Interviewer: A lone tryptophan marks this site on a DUF3846 domain-containing protein from Bacillota. The target reads: MKCLLIRPGQQPEEAVISDDLQSIQRFLGGPVEAIPFSLDWAAILSNANGPFHEEAEPNRVHKGEMIYGPFLVVGAARTRYKSLNAEQMERYKDMFRLDGDGE

The starting minibinder, 89 residues long, reads: MDLEAALRSIDGATVDVQPDDGDGNTVYLVFVDLPDDSVALLNILESADGTRSRAYVYLLAVDDEEEAREYARRFEERLGVDFDLRIEQ

In silico complex, binder last:
């Protein structure tokens, strides 16, 4: 599936990964937690254990909470993950763009 | 209480149980189909010793805040879990 990858300290980048839970777990390095964008049928996928690893690198603040380590933004349709469309891709790139480092 | 069995008993639930991978935590990721094409998303983290428990509930395609709170109360009562209701913008 086509998704957005956000690494600590880096601008958002497009990625293609398998949509199965095990592949996502391997990519994130742990069990998966989902934070939905319910009005847009999309979700943040992050390592649920990130806050418990004191050496985990802080990444972005979302709705007042720190997300640690790399995370994904994916499309979410009811009970499954799917590719972001082009509009979603641009929207979430803008949302998670680091300011002041635009070049 | 056997949390996995309780979760799987919910009509329309899709339950993903992510077992302990060396950290002692079990993470439940649950999607529940609701009657009006709405969806509840439950994120539950349960440690073996109970010191790191947390639970979030999100109501997708539920635009009435009072209705969202009522669904959350139903899940809390059924599961014996104190959820933090997360409301989307």
């Amino acid at each position: 599936m086509k998704c957005l990858l956000i690494r600590p300290g880096q601008q958002p980048e497009e990625a293609v990964i398998s949509d199965d839970l095990q592949s996502i777990q391997r990519f994130l390095g742990g069990p998966v937690e989902a934070i939905p964008f319910s009005l847009d049928w999309a979700a943040i996928l992050s390592n649920a254990n990130g806050p418990f690893h004191e050496e985990a690198e802080p990444n972005r603040v979302h709705k007042g909470e720190m997300i640690y380590g790399p995370f994904l933004v994916v499309g979410a349709a009811r009970t499954r993950y799917k590719s972001l469309n082009a509009e979603q891709m641009e929207r979430y790139k803008d949302m998670f763009r680091l300011d002041g480092d635009g070049e | 209480m056997d949390l996995e069995a309780a979760l799987r008993s919910i009509d329309g639930a899709t339950v993903d149980v992510q077992p302990d991978d060396g950290d002692g935590n079990t993470v439940y990721l649950v999607f529940v189909d609701l009657p009006d094409d709405s969806v509840a998303l439950l994120n539950i983290l349960e440690s073996a010793d109970g010191t790191r428990s947390r639970a979030y509930v999100y109501l997708l395609a539920v635009d009435d805040e009072e209705e969202a709170r009522e669904y959350a109360r139903r899940f809390e009562e059924r599961l014996g879990v104190d959820f933090d209701l997360r409301i989307e913008q």

What are we judging by?

Designer: Every structure and binding verdict here comes from computation, with nothing measured. Mutations are always in the binder, whose sheet faces the site, and each variant is compared with the incumbent, the best design so far.

Interviewer: Take Q18E+L60E. Gln18 hydrogen-bonds to target Gln25 and the Val32 backbone, while Leu60 rests on target Pro36 and Ser38.

Designer: Predicted binding is much weaker, with no reliable docking. Glutamate cannot donate hydrogen bonds as glutamine does, and both new charges may be costly to bury.

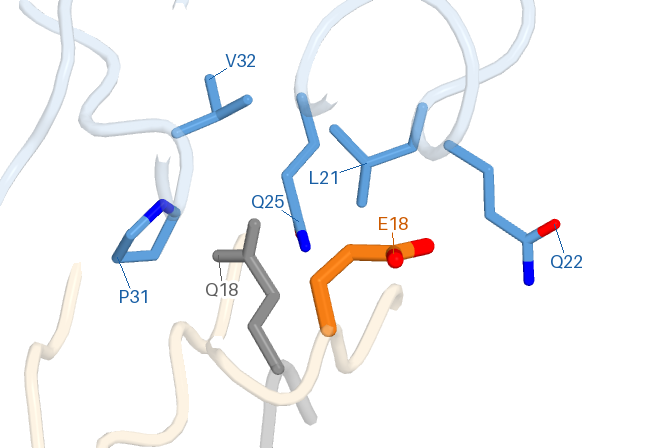
Q18E near target Gln25 and Val32, with the old side chain gray, the new one orange and target residues blue. The close-ups each come from a single predicted structure, whose polar contacts are dashed; the text goes by what most predictions agree on, which may be fewer bonds.

Interviewer: What about F31H+Y56K+A61R? Phe31 touches target Thr79 and Tyr81, Tyr56 grazes Glu33 and Glu65, and Ala61 meets Trp41.

Designer: The modelled interface improves, making this the incumbent. His31 adds a hydrogen bond to Tyr81, Arg61 lies against Trp41, and Lys56 forms salt bridges with both glutamates. Charge pairing plausibly helps, though no mutation is isolated.

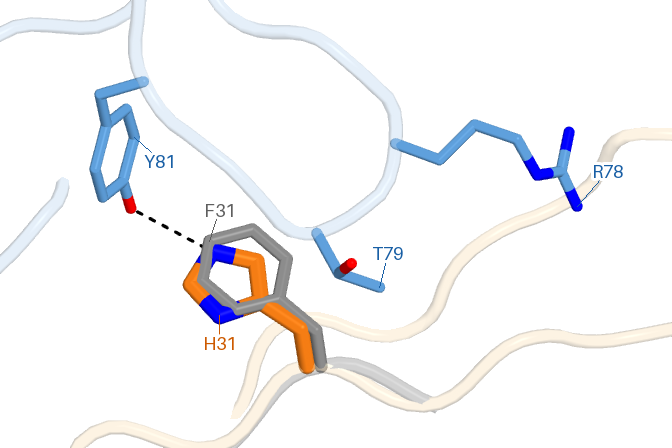
F31H beside target Arg78, Thr79 and Tyr81.

Interviewer: In D16L+L29I, Asp16 sits against target Leu21, and Leu29 only brushes Leu21, Val32, Ala34 and Tyr81.

Designer: This one is predicted to bind more tightly and takes over. Leu16 covers Leu21 and Thr79, and Ile29 settles onto target Val32, Glu33 and Ala34. Better nonpolar packing probably outweighs the loss of binder His31's hydrogen bond.

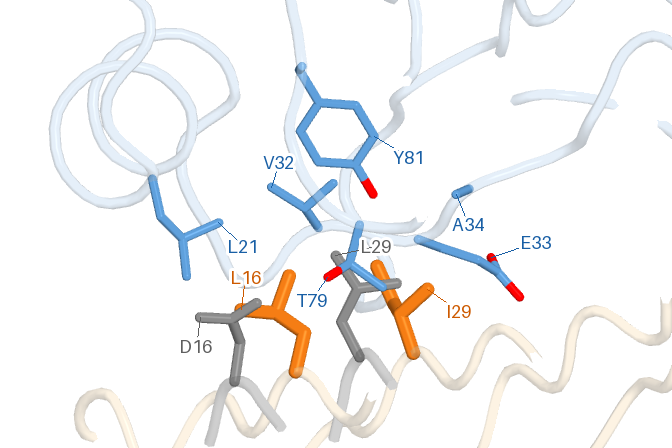
L29I and D16L among target Leu21, Val32, Ala34 and Thr79.

Interviewer: And V39T+N43H+K56F? Val39 touches target Trp41, Asn43 hydrogen-bonds to the Ala34 backbone, and Lys56 pairs with Glu33 and Glu65.

Designer: It ranks far lower and finds no convincing placement. Phenylalanine cannot form those salt bridges, and histidine may miss asparagine's backbone bond.

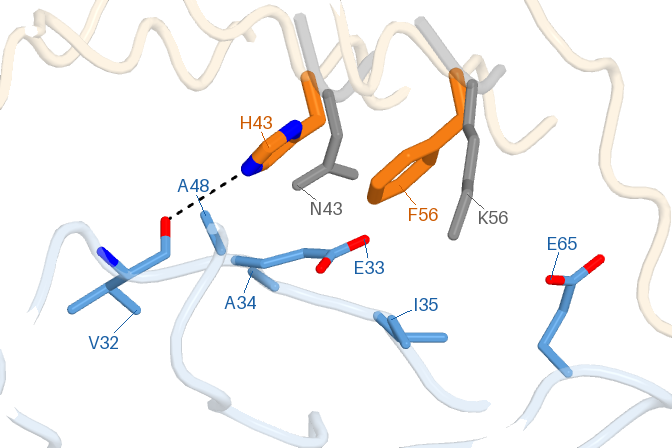
N43H and K56F near target Glu33, Ala34 and Glu65.

Interviewer: Consider V39F+Y58V+E88Y. Val39 again touches target Trp41, Tyr58 covers Ile35 and Pro36, and Glu88 pairs with Lys63.

Designer: Predicted binding is essentially unchanged, so the incumbent stays. Phe39 and Val58 both contact Pro36, while Tyr88 reaches Ile35 and Lys63. The new rings may make up for the one removed.

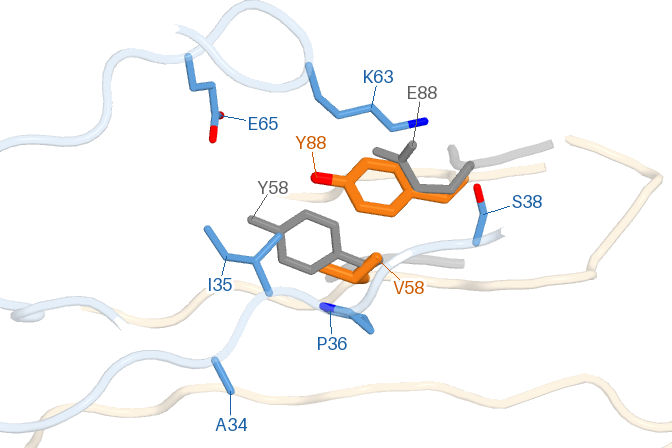
E88Y and Y58V around target Ile35, Pro36 and Lys63.

Interviewer: How does V27I+K56I+L60Q fare? Val27 lies against target Pro31 and Ala48, Lys56 bridges the glutamates, and Leu60 meets Pro36 and Ser38.

Designer: The modelled interface deteriorates sharply, leaving no trustworthy arrangement. Losing the lysine's charge or making position 60 polar could each explain it, as could crowding at 27.

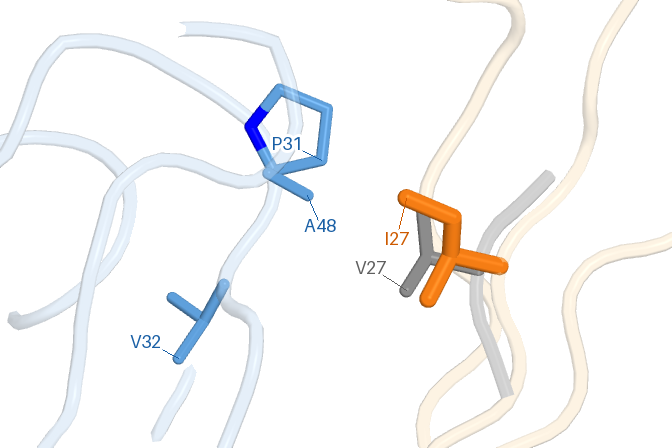
V27I beside target Pro31, Val32 and Ala48.

Interviewer: Then E67T+Q89N. Glu67, in a binder helix, has no lasting target contact, and Gln89 skims target Ser38.

Designer: It ranks higher and becomes the incumbent. Asn89 hydrogen-bonds to Ser38 through its backbone, Thr67 stays clear of the target, and binder Lys56 loses its bridge to Glu33. These contacts hardly explain the gain.

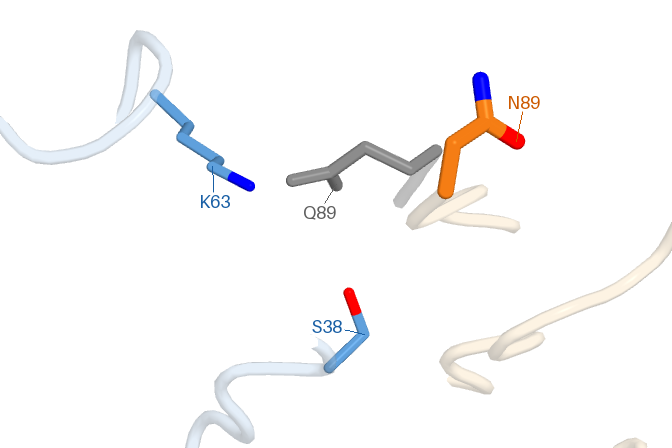
Q89N near target Ser38 and Lys63.

Interviewer: With D21E+R54I, Asp21 has no stable target partner, while Arg54 pairs with target Glu33, hydrogen-bonds to the Ala48 backbone and touches Phe52.

Designer: Predicted binding is stronger, and both mutations are kept. Glu21 remains unengaged, but Ile54 packs against all three of the arginine's partners, and binder Lys56 regains Glu33. A compact hydrophobic group seems to suit this patch, with the lysine handling the charge.

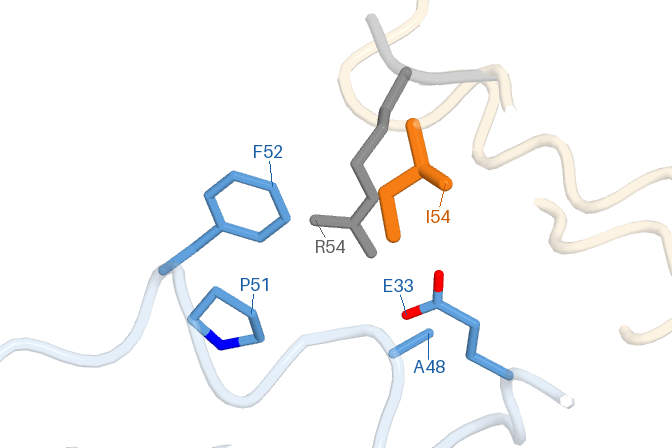
R54I beside target Glu33, Ala48 and Phe52.

Interviewer: What of L41N+Y58A? Leu41 rests on target Ala34 and Pro36, and Tyr58 on Ile35 and Pro36.

Designer: That pair is predicted to be severely damaging, with no dependable binding mode. It probably strips too much nonpolar cover from around Pro36.

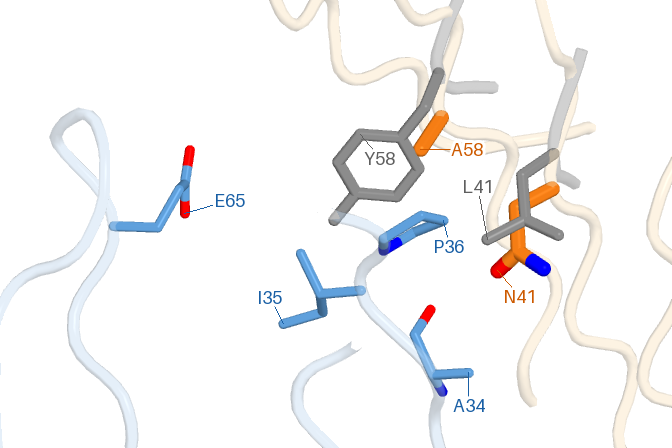
L41N and Y58A near target Ala34, Ile35 and Pro36.

Interviewer: Take H31Y+N43F+I54K. His31 now touches target Arg78, Asn43 bonds to the Ala34 backbone, and Ile54 contacts Glu33, Ala48 and Phe52.

Designer: It is predicted to bind far more weakly. Tyr31 gains a hydrogen bond to Arg78's backbone and Lys54 pairs with Glu33, but Phe43 cannot keep the Ala34 bond, and position 54 leaves Ala48 and Phe52. The losses apparently dominate.

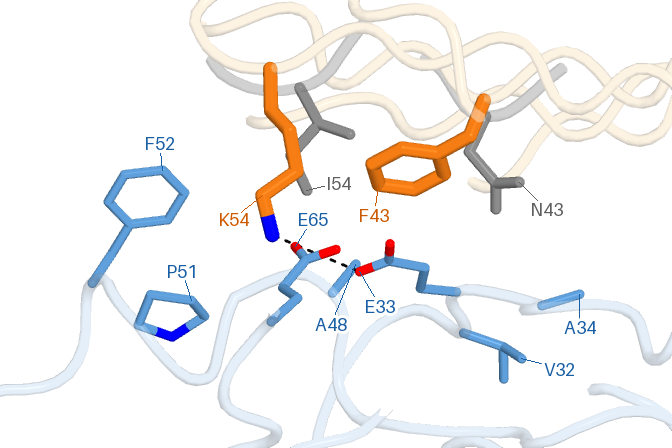
I54K and N43F around target Glu33, Ala34, Ala48 and Phe52.

Interviewer: In D23L+Y58E+E88L, Asp23 grazes target Asn49, Tyr58 covers Ile35 and Pro36, and Glu88 pairs with Lys63.

Designer: The variant ranks much lower, and its docking is uncertain. A carboxylate facing Ile35 and Pro36 is a likely cause, although the salt bridge goes too.

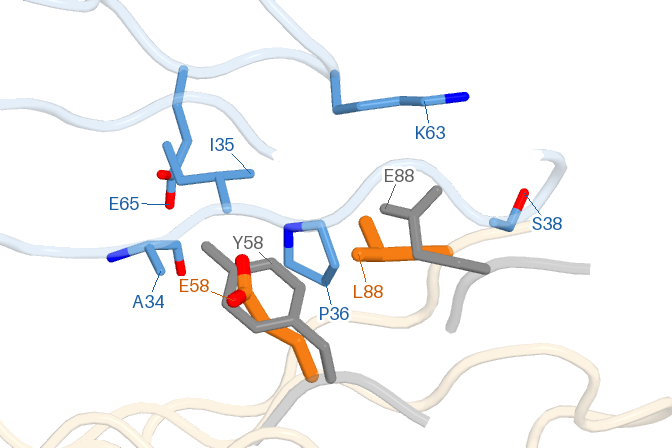
E88L and Y58E near target Ile35, Pro36 and Lys63.

Interviewer: H31F+I54R restores two starting residues. His31 contacts target Arg78, and Ile54 sits against Glu33, Ala48 and Phe52.

Designer: The modelled interface deteriorates greatly. Phe31 touches Trp41 and Arg78, and Arg54 recovers its original contacts, so the drop has no obvious cause. Burying arginine's charge may cost more than its bonds repay.

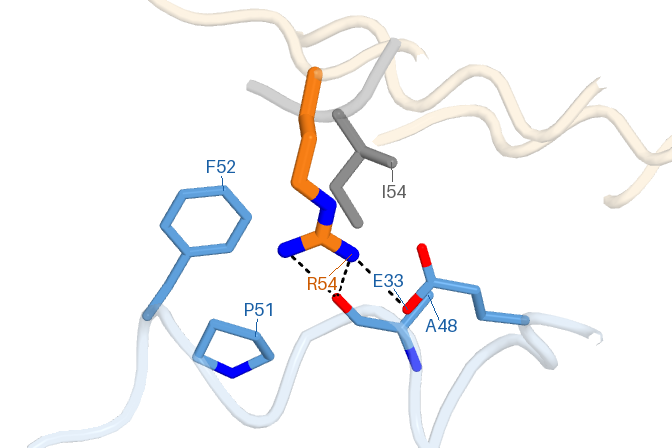
I54R beside target Glu33, Ala48 and Phe52.

Interviewer: And L16F+I54V? Leu16 spans target Leu21 and Thr79, and Ile54 has the same three partners.

Designer: Predicted binding is far weaker. Phe16 keeps only Leu21, and Val54 scarcely reaches Phe52. Both remain hydrophobic, which suggests that size and shape matter too.

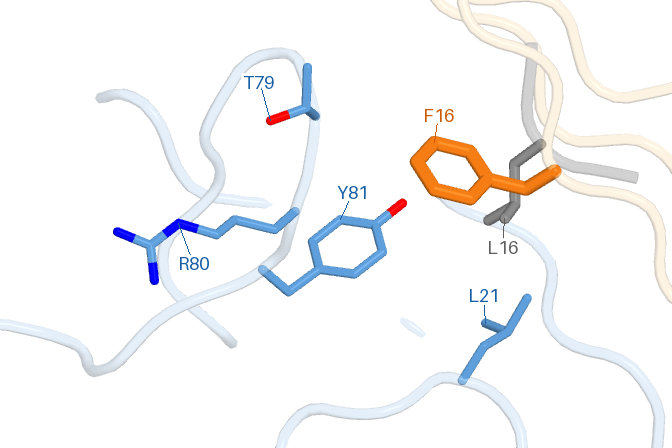
L16F near target Leu21, Thr79 and Tyr81.

Interviewer: I54T+E88R replaces that isoleucine along with Glu88, the partner of target Lys63.

Designer: The combination is predicted to be highly damaging. Thr54 holds no lasting contact, and Arg88, despite a backbone hydrogen bond to target Ser38, puts positive charge against Lys63. Either could be responsible.

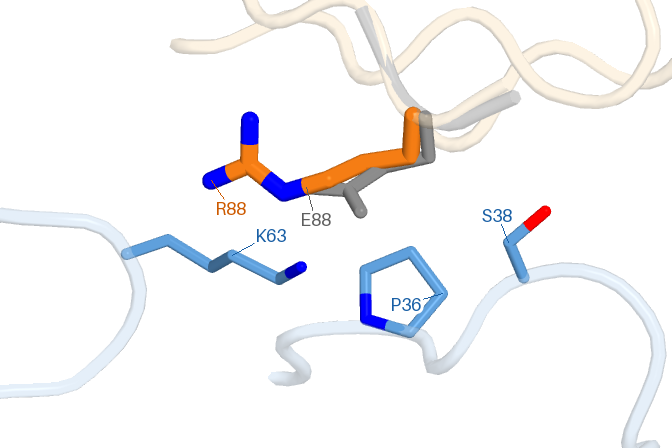
E88R beside target Pro36, Ser38 and Lys63.

Interviewer: What happens with T14D+S53M? Thr14 touches target Arg78 and Thr79, and Ser53 touches Phe52.

Designer: It is predicted to be tolerated, ranking about level, and the incumbent stands. Asp14 pairs with Arg78 and hydrogen-bonds to Thr79, but Met53 leaves Phe52, and binder Ile54 loses Glu33 and Ala48. Gains and losses may cancel.

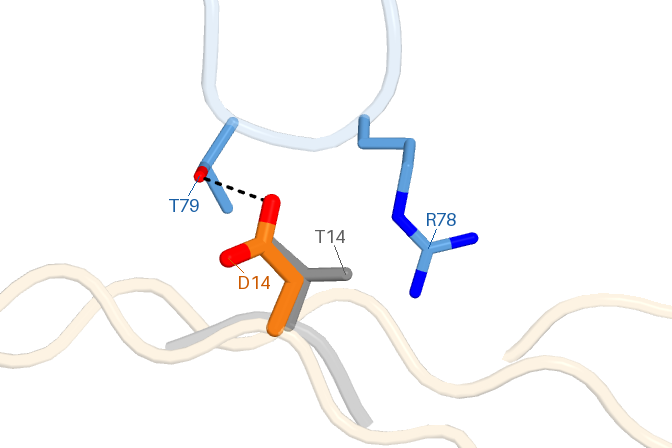
T14D beside target Arg78 and Thr79.

Interviewer: Consider L41M+L60I. Leu41 contacts target Ala34 and Pro36, and Leu60 meets Pro36, Ser38 and Trp41.

Designer: It is predicted to bind much more weakly. Ile60 keeps its partners, but Met41 loses Ala34, and binder Thr14 slips off Arg78 and Thr79. Even these mild swaps may shift how the sheet sits.

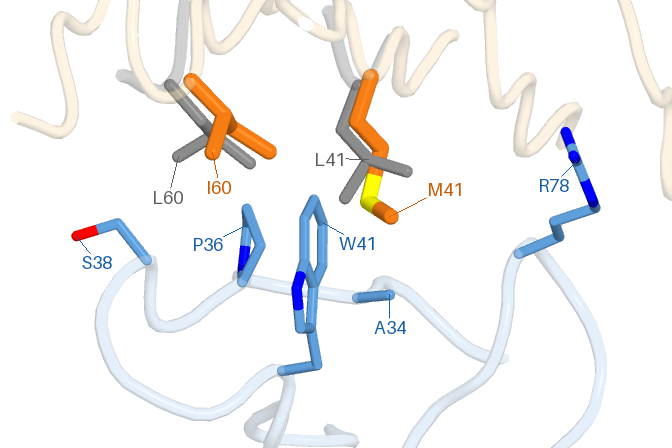
L60I and L41M around target Ala34, Pro36, Ser38 and Trp41.

Interviewer: Which design is best overall?

Designer: The one carrying F31H+Y56K+A61R, D16L+L29I, E67T+Q89N and D21E+R54I. It ranks far above the start, with a confidently predicted interface: MDLEAALRSIDGATVLVQPDEGDGNTVYIVHVDLPDDSVALLNILESADGTRSIAKVYLLRVDDEETAREYARRFEERLGVDFDLRIEN

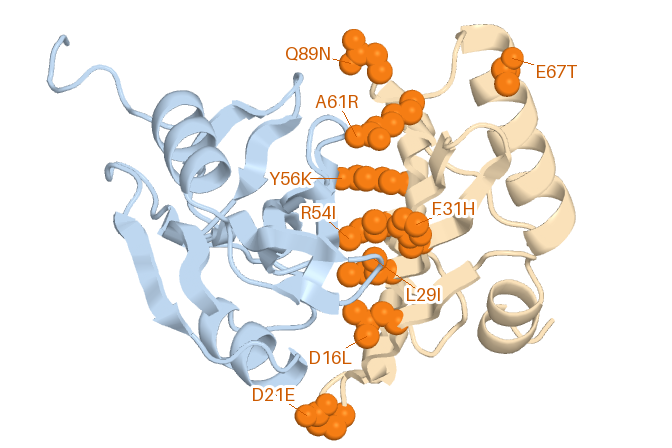
The final complex, with the target pale blue, the binder pale orange and side chains that differ from the start as orange spheres.

Interviewer: So what does this target want from a binder?

Designer: The predictions favor closely fitted hydrophobic side chains: binder Leu16 on target Leu21, Ile29 along Val32 to Ala34, Ile54 against Ala48 and Phe52, and Leu41, Tyr58 and Leu60 around Pro36. They retain amides at binder 18 and 43, which hydrogen-bond to the backbone of target Val32 and Ala34.

They also favor complementary charges: binder Lys56 with target Glu33 and Glu65, Arg86 with Glu65, Asp33 with Arg78, and Glu88 with Lys63, though a variant with tyrosine at 88 holds level. Binder Arg61 lies against target Trp41 and bonds to the Ser38 and Leu39 backbone.

They disfavor polar replacements around Pro36, removing the charge at binder 56, and smaller or charged residues at 54. Since every variant combines mutations, each of these preferences is an inference.